Designing a nanobody against a phage head-tail connector protein

The site on this phage gp6-like head-tail connector protein, from Betaproteobacteria, posed a mixed chemical problem. Its helices set hydrophobic side chains among charged ones, while a neighbouring strand offered backbone groups for hydrogen bonding. A binder had to cover the greasy surface without leaving polar groups buried and unpaired.

Target sequence: MPLISMDLALAHLRAESGDEDILIRLYADAAVQAVCDYTERQFYPDQAQLDAAMLAGTAGDAPKVATASVLAAALLMLGHLYANREDTVVGVSVAELPMGAKSLLSSYRVGMGA

Starting nanobody (VHH): QVQLQESGGGLVQAGGSLRLSCAASGSTSSIITYGWYRQAPGKLRELVAAIKSDGSTGYADSVKGRFTISRDNAKNTVYLQMNSLKAEDTAVYYCNAIATLRGLFLSYWGQGTQVTVSS

Predicted complex (target, then binder):
């Protein structure tokens, strides 16, 4: 089960289900991965999914159940990607976690206790 | 860096098929998703198919049942099999790769390959 459900993604973006669903799903998953990369850990939506990943040996680095702050940070990144989705940059484009998202994740970067 | 090269475009009759290829080179291990976008003249670029590193796929409603995205990990190549082609599928098709690194979202684009569907 993804950390950001499609219903949650649509609600956050104030978007309706439609032609952009594939893009919104892609951006939501990429936003979560960006948060995981920034914090150097893998987040799970609940304990049952974390436990299953641990049992399967697929839990990744420093696995944890996502807090509300982690979820909020991922949603901010989703919003950022979606707002800029019509950028026509050729070659490569780069987007950074918004300052609000970095603020929400600060405890995971300071002290890097993993 | 990642470089993407599309091939396989061309002129095809309606109802026909084409297979597009996207060869990826460079630092490909960080890629989490490949996608095929298309852009018809005067229209915005739209995502039509995506494949994640775990093999799961997604499709735009306009191409479901007609298009299939796949990848060959050994060749670092992503494919788009396009069947039952229609005039509205005429567009430049772009390969895209998404990577995340240290909180950055990186999006790489090929130069595109033209697909023209004639009646």

Residues are numbered sequentially along each chain, not by an antibody scheme, and every mutation is in the binder. All structures and binding effects described here were computed, not measured.

Round 1. I32F and T100Q altered the starting design. In CDR1, I32 had rested against target A30 and Q33; in CDR3, T100 had touched target Q33 and A34 and hydrogen-bonded to D37. The variant ranked far lower, with no reliable binding pose. Both replacements were larger and may have crowded the helix.

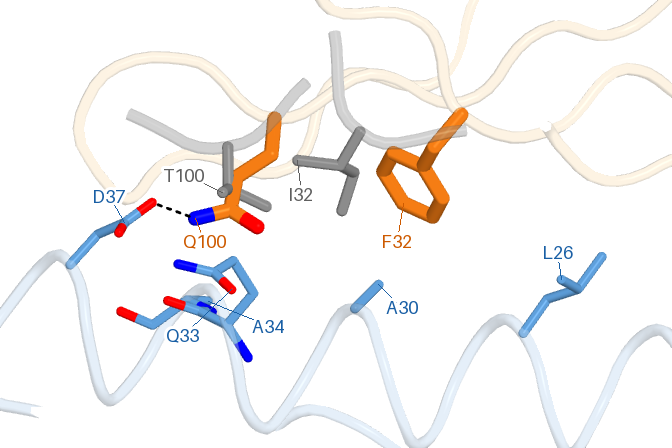
T100Q and I32F beside target A30, Q33, A34 and D37, with old side chains gray, new ones orange and target residues blue. In every panel, a dashed line is a polar contact in that particular model; only those that persist from model to model count as bonds in the text.

Round 2. I32V shortened the same CDR1 residue, and Y108D replaced a CDR3 ring lying on target V92. This pair was predicted to be severely damaging, and its placement was uncertain. A carboxylate would cover valine poorly, though I32V may have contributed.

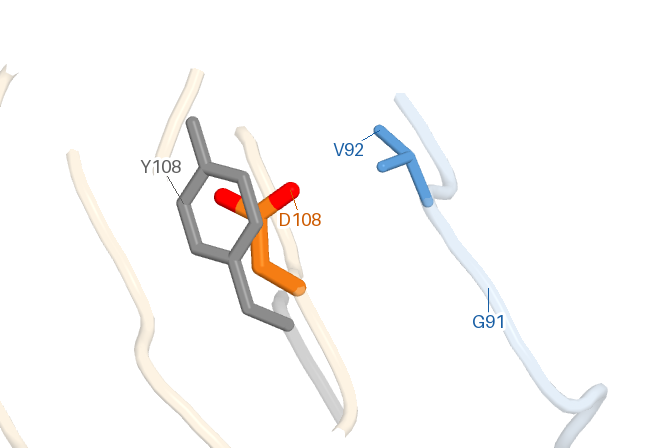
Y108D near target G91 and V92.

Round 3. G58S and G103S gave side chains to a CDR2 glycine grazing target I22 and a CDR3 glycine bonded to the backbone of target L97. The modelled interface deteriorated. Yet S58 packed against I22, and S103 kept the backbone bond, touched target Y38 and hydrogen-bonded to E96. The contacts did not explain the loss; glycine's conformational freedom may have mattered.

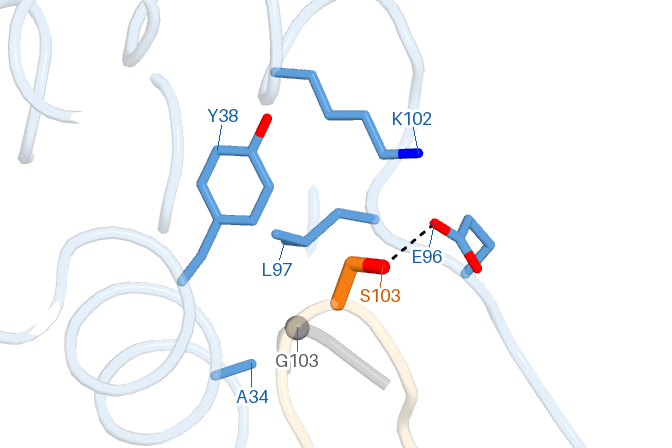
G103S among target Y38, E96 and L97.

Round 4. I32S removed bulk beside target A30 and Q33, while K52Y replaced a CDR2 lysine salt-bridged to target D29. Predicted to bind more tightly, this became the running best. Y52 lay across target R25, L26 and D29 and hydrogen-bonded to the backbone of I22, while S32 only brushed Q33. Binder S53 gained hydrogen bonds to target D29, although T100 lost its bond to D37. Broader packing plausibly outweighed the salt bridge, but neither mutation was tested alone.

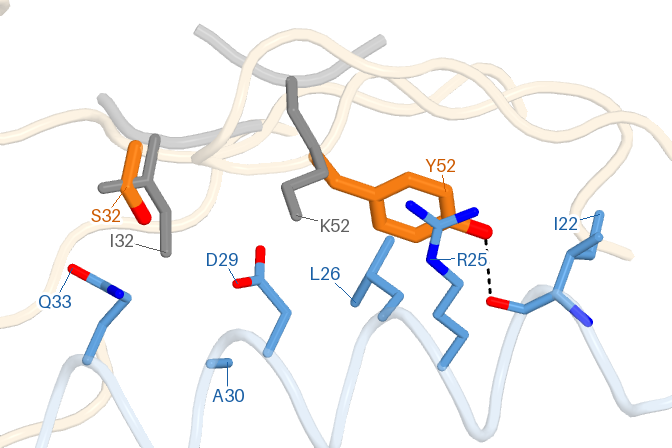
K52Y and I32S with target I22, R25, L26, D29 and Q33.

Round 5. Y52D replaced the new tyrosine, and I98H changed a CDR3 residue contacting target L26. The design ranked far below the running best and could not be placed reliably. Both mutations put polar groups where hydrophobic surface had covered L26, a likely cost.

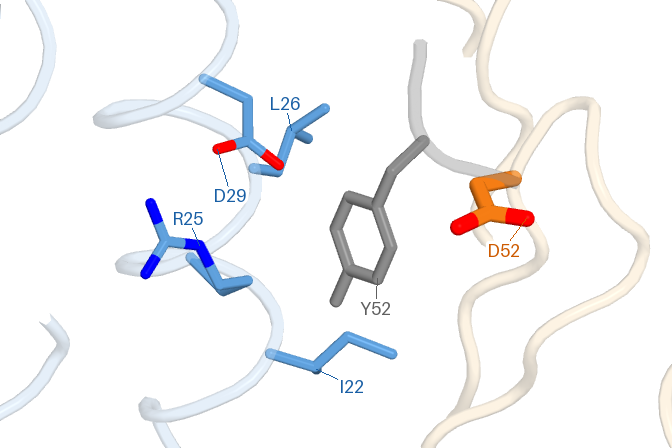
Y52D near target I22, R25, L26 and D29.

Round 6. Y52E changed the ring over target R25 and L26, and G58V enlarged the glycine near target I22. Much weaker binding was predicted, with no trustworthy pose. Glutamate might have been repelled by target D29, or valine might have been too bulky.

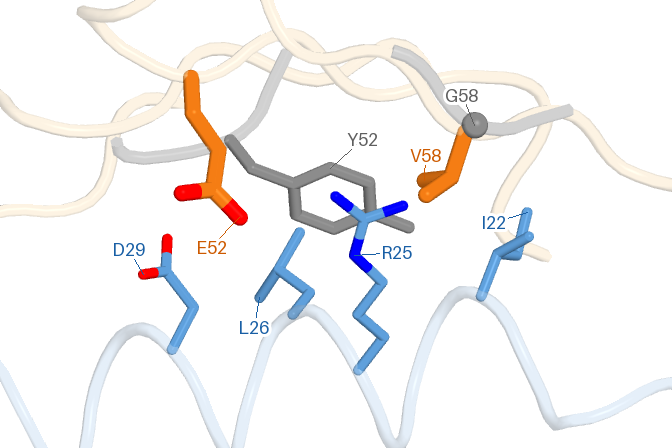
Y52E and G58V, overlaid on the earlier design's pose, near target I22, R25, L26 and D29.

Round 7. T100A trimmed the threonine against target Q33 and A34, and S107D changed a CDR3 residue paired with the backbone of target S93. The modelled interface improved, and both mutations were carried forward. A100 touched Q33, A34 and D37, and D107 kept the backbone bond. Binder S32 and I98 gained packing against target Q33 and A30, respectively, suggesting that alanine let the loops settle closer.

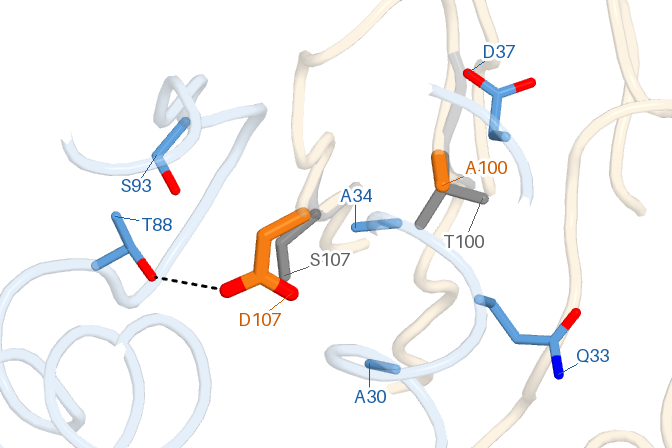
T100A and S107D with target Q33, A34, D37 and S93.

Round 8. S53L replaced a CDR2 serine hydrogen-bonded to target D29 and Q33. It came with N96T and L101F, at CDR3 residues that skimmed target L26 and D37, respectively. The trio ranked lower. L53 retained the backbone bond to D29 but lost the hydroxyl's bonds, the likeliest cost. T96 made no steady contact, and F101 stayed peripheral.

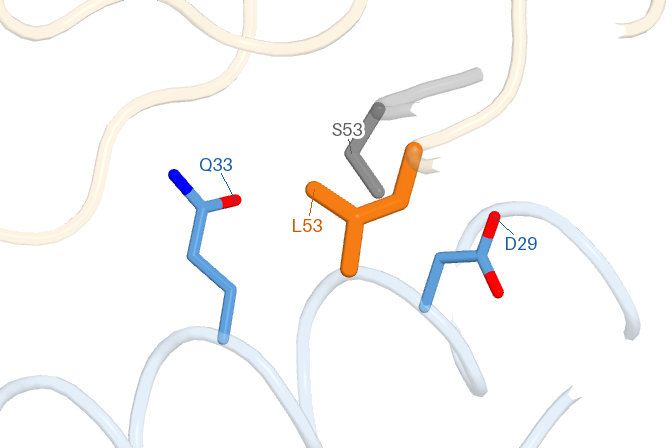
S53L beside target D29 and Q33.

Round 9. D107G and Y108H altered the residues paired with target S93 and lying on V92. The variant was predicted to bind more weakly. Both contacts survived, leaving the cause unclear. Glycine may have loosened the strand, or histidine may have covered valine less well.

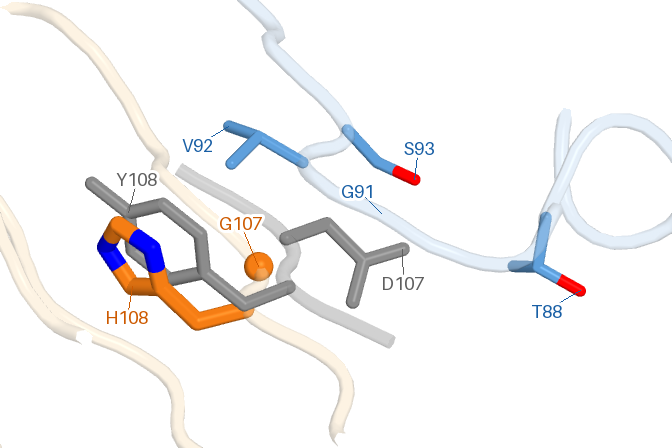
D107G and Y108H along target V92 and S93.

Round 10. Y52I replaced the ring on target R25 and L26. F105L changed a CDR3 residue nestled among target A30, M77, L81 and A95 and bonded to A95's backbone. The ranking fell steeply, and no dependable pose emerged. Both residues stayed hydrophobic, so shape or the lost Y52 hydrogen bond may have mattered.

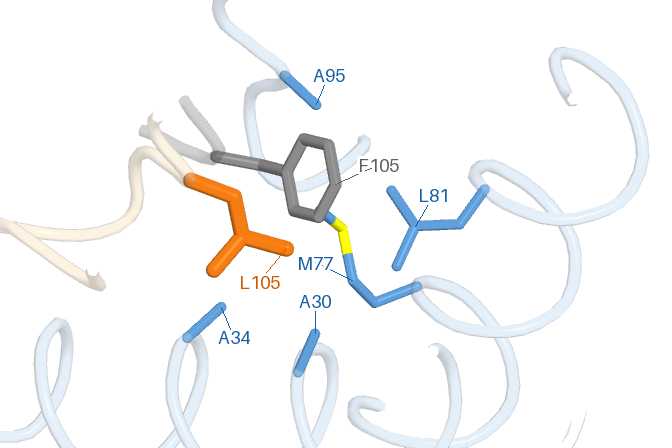
F105L among target A30, M77, L81 and A95.

Round 11. I98F enlarged the residue on target L26 and A30, and G103Q replaced the glycine bonded to target L97. The pair was predicted to be damaging. F98 traded L26 for target Y27, while Q103 kept its backbone bond, touched target Y38 and hydrogen-bonded to K102. As in round 3, extra contacts at 103 accompanied a decline, though uncovering L26 could also have been responsible.

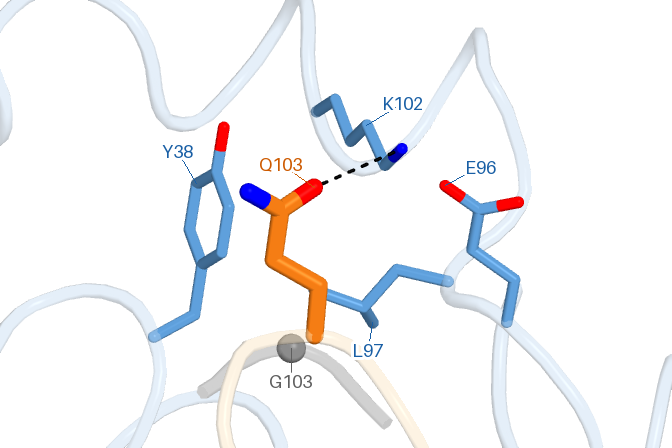
G103Q with target Y38, L97 and K102.

Round 12. Y52V shrank the residue over target R25 and L26, while L104E replaced a CDR3 leucine against target V94 and E96. This design ranked much lower and had no credible pose. Losing the ring probably hurt, and E104 may have been repelled by E96.

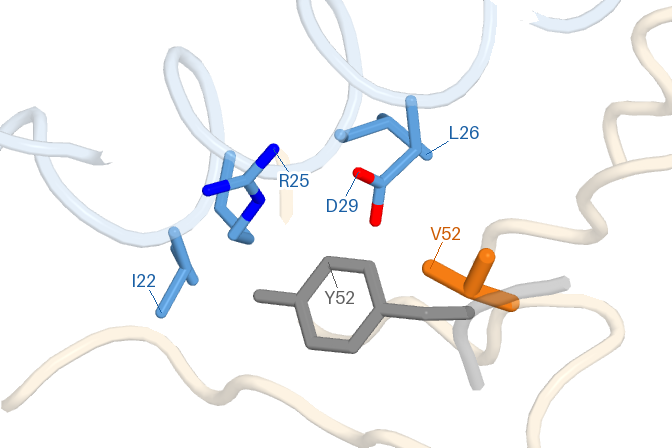
Y52V near target I22, R25, L26 and D29.

Round 13. F105Y added a hydroxyl near target M77 and L81, and L106I reshaped a CDR3 residue on target V94. Both were predicted to be tolerated, leaving the running best in place. Each kept its contacts, as might be expected of conservative changes. Binder T33 gained a hydrogen bond to target D29, while S32 lost its packing against Q33.

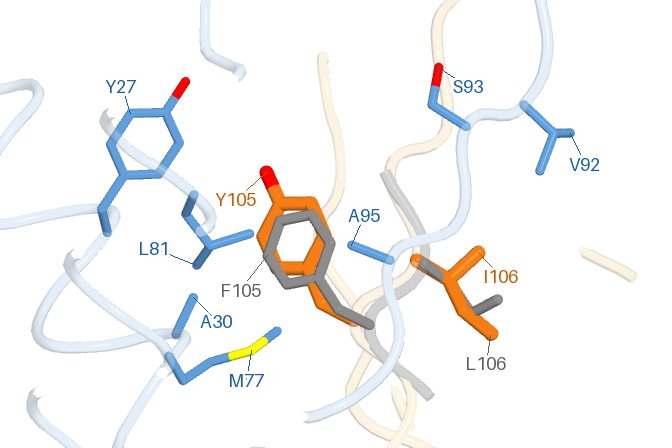
F105Y and L106I with target A30, M77, L81, S93 and A95.

Round 14. T33S shortened a CDR1 residue touching target L26, while L104Y and L106W placed rings where leucines had met target V94 and, for 104, E96. The ranking scarcely moved, so none was kept. Y104 preserved its contacts, W106 also reached target V92, and S33 only grazed L26 and D29. Small gains and losses may have cancelled.

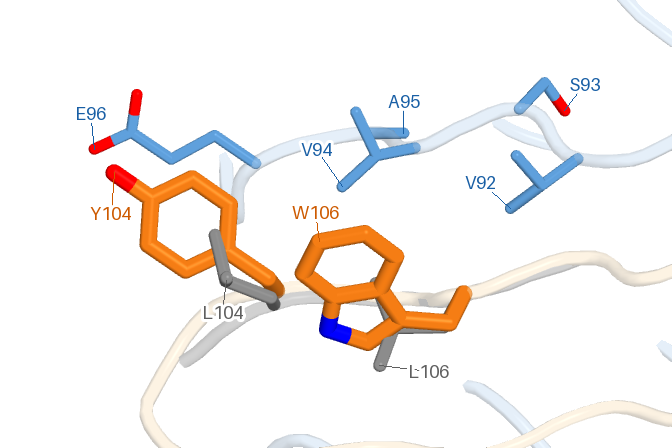
L104Y and L106W along target V92, V94 and E96.

Round 15. Y52F removed the hydroxyl bonded to target I22, and L104R put a positive charge where leucine had met target V94 and E96. Predicted binding was essentially unchanged, and the running best stood. F52 still covered R25 and L26, and R104 formed a salt bridge with E96. The ring thus seemed more important than its hydroxyl, unless the bridge masked a loss.

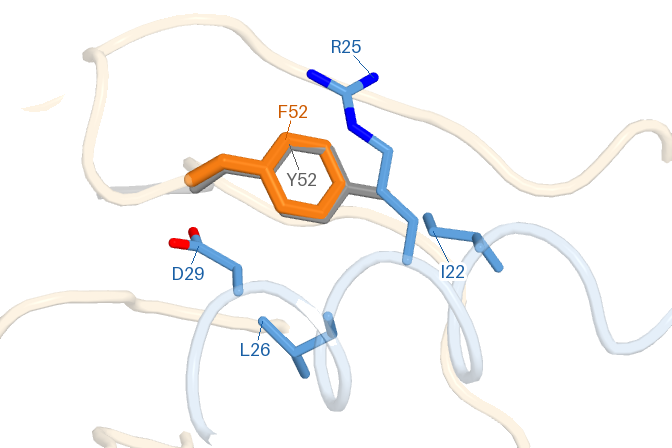
Y52F beside target I22, R25 and L26.

Round 16. Y59S shrank a CDR2 residue that skimmed target I22, and L106I again varied the contact with target V94. The design ranked level with the running best and was set aside. Contacts were unchanged, suggesting that neither position was very demanding.

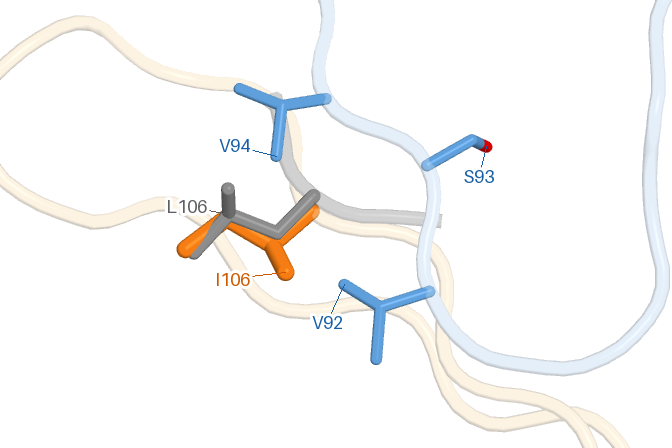
L106I next to target V94.

Round 17. L104Y and L106W returned along target V94, now with F105I at the residue among target A30, M77, L81 and A95. The combination was predicted to be advantageous and became the running best. Y104 and W106 kept the leucines' contacts. I105 exchanged packing against A95 for A34 while retaining the backbone bond. Since round 14 was neutral, isoleucine's fit was the likeliest source of the gain, although T33S clouded that comparison.

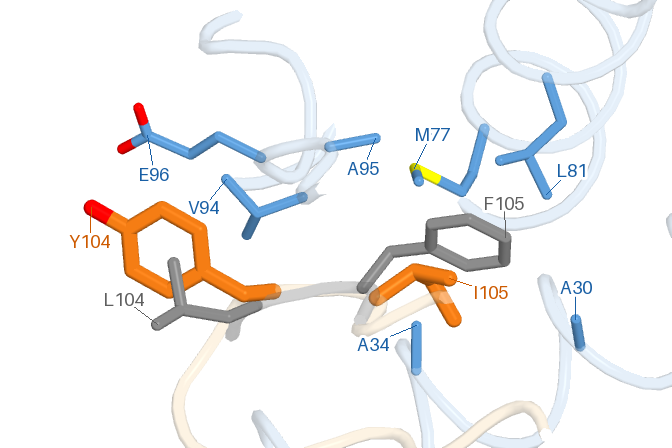
F105I and L104Y with target A34, M77, L81, V94 and E96.

Round 18. S53Q lengthened the serine bonded to target D29 and Q33, and I105V shortened the isoleucine among target A30, A34, M77 and L81. The modelled interface deteriorated. Q53 lost the hydrogen bonds, V105 no longer reached A34, and binder framework residue Y37 lost contact with target L23. Any of these losses could have contributed.

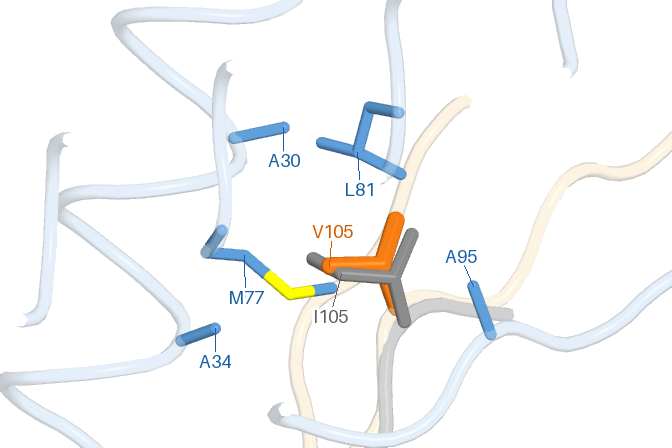
I105V among target A30, A34, M77 and L81.

Round 19. L101I changed a residue grazing target D37, Y104R replaced the ring on target V94 and E96, and I105F restored phenylalanine near target M77 and L81. Weaker binding was predicted. I101 remained peripheral, R104 salt-bridged to E96 but left V94, and F105 lost target A34 while regaining A95. Binder G103 also gained a bond to D37, but lost packing apparently outweighed the polar gains.

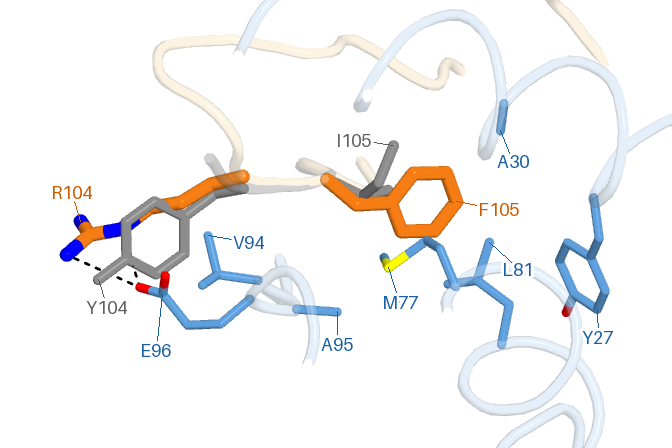
I105F and Y104R with target A30, M77, L81, V94 and E96.

The best design came from round 17 and carried I32S, K52Y, T100A, L104Y, F105I, L106W and S107D. It ranked far above the start, with a confidently predicted interface.

Final nanobody: QVQLQESGGGLVQAGGSLRLSCAASGSTSSISTYGWYRQAPGKLRELVAAIYSDGSTGYADSVKGRFTISRDNAKNTVYLQMNSLKAEDTAVYYCNAIAALRGYIWDYWGQGTQVTVSS

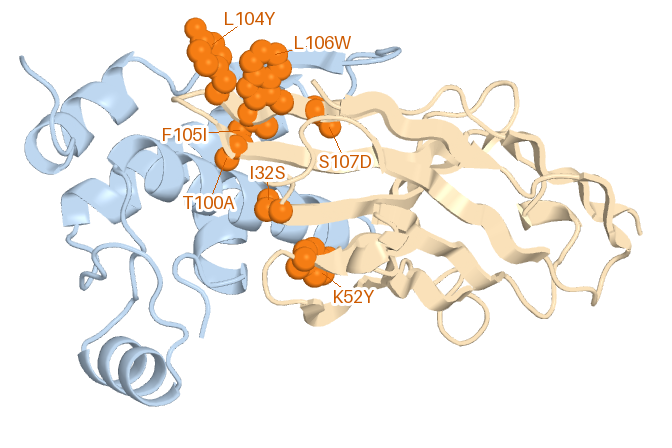
The final complex, with target pale blue, binder pale orange and mutated side chains as orange spheres.

The predictions favor a binder that grips both the helices and the strand. On the helices, they favor an aromatic ring at binder position 52 over target R25 and L26, serine at 53 bonding to target D29 and Q33, and small residues at 32 and 100. Binder L47 and I98 cover target L26, while isoleucine at 105 appears best suited to the pocket formed by target A30, A34, M77 and L81.

Along the strand, binder positions 103, 105, 107 and 109 make backbone bonds to target L97, A95, S93 and G91. Between them, the predictions favor tyrosine at 108 and accept varied hydrophobic side chains at 104 and 106. They argue against acidic or small branched residues at 52, acids at 104 or 108, larger residues at 53, and replacing glycine at 58 or 103, although each of these warnings rests on mutations made in combination.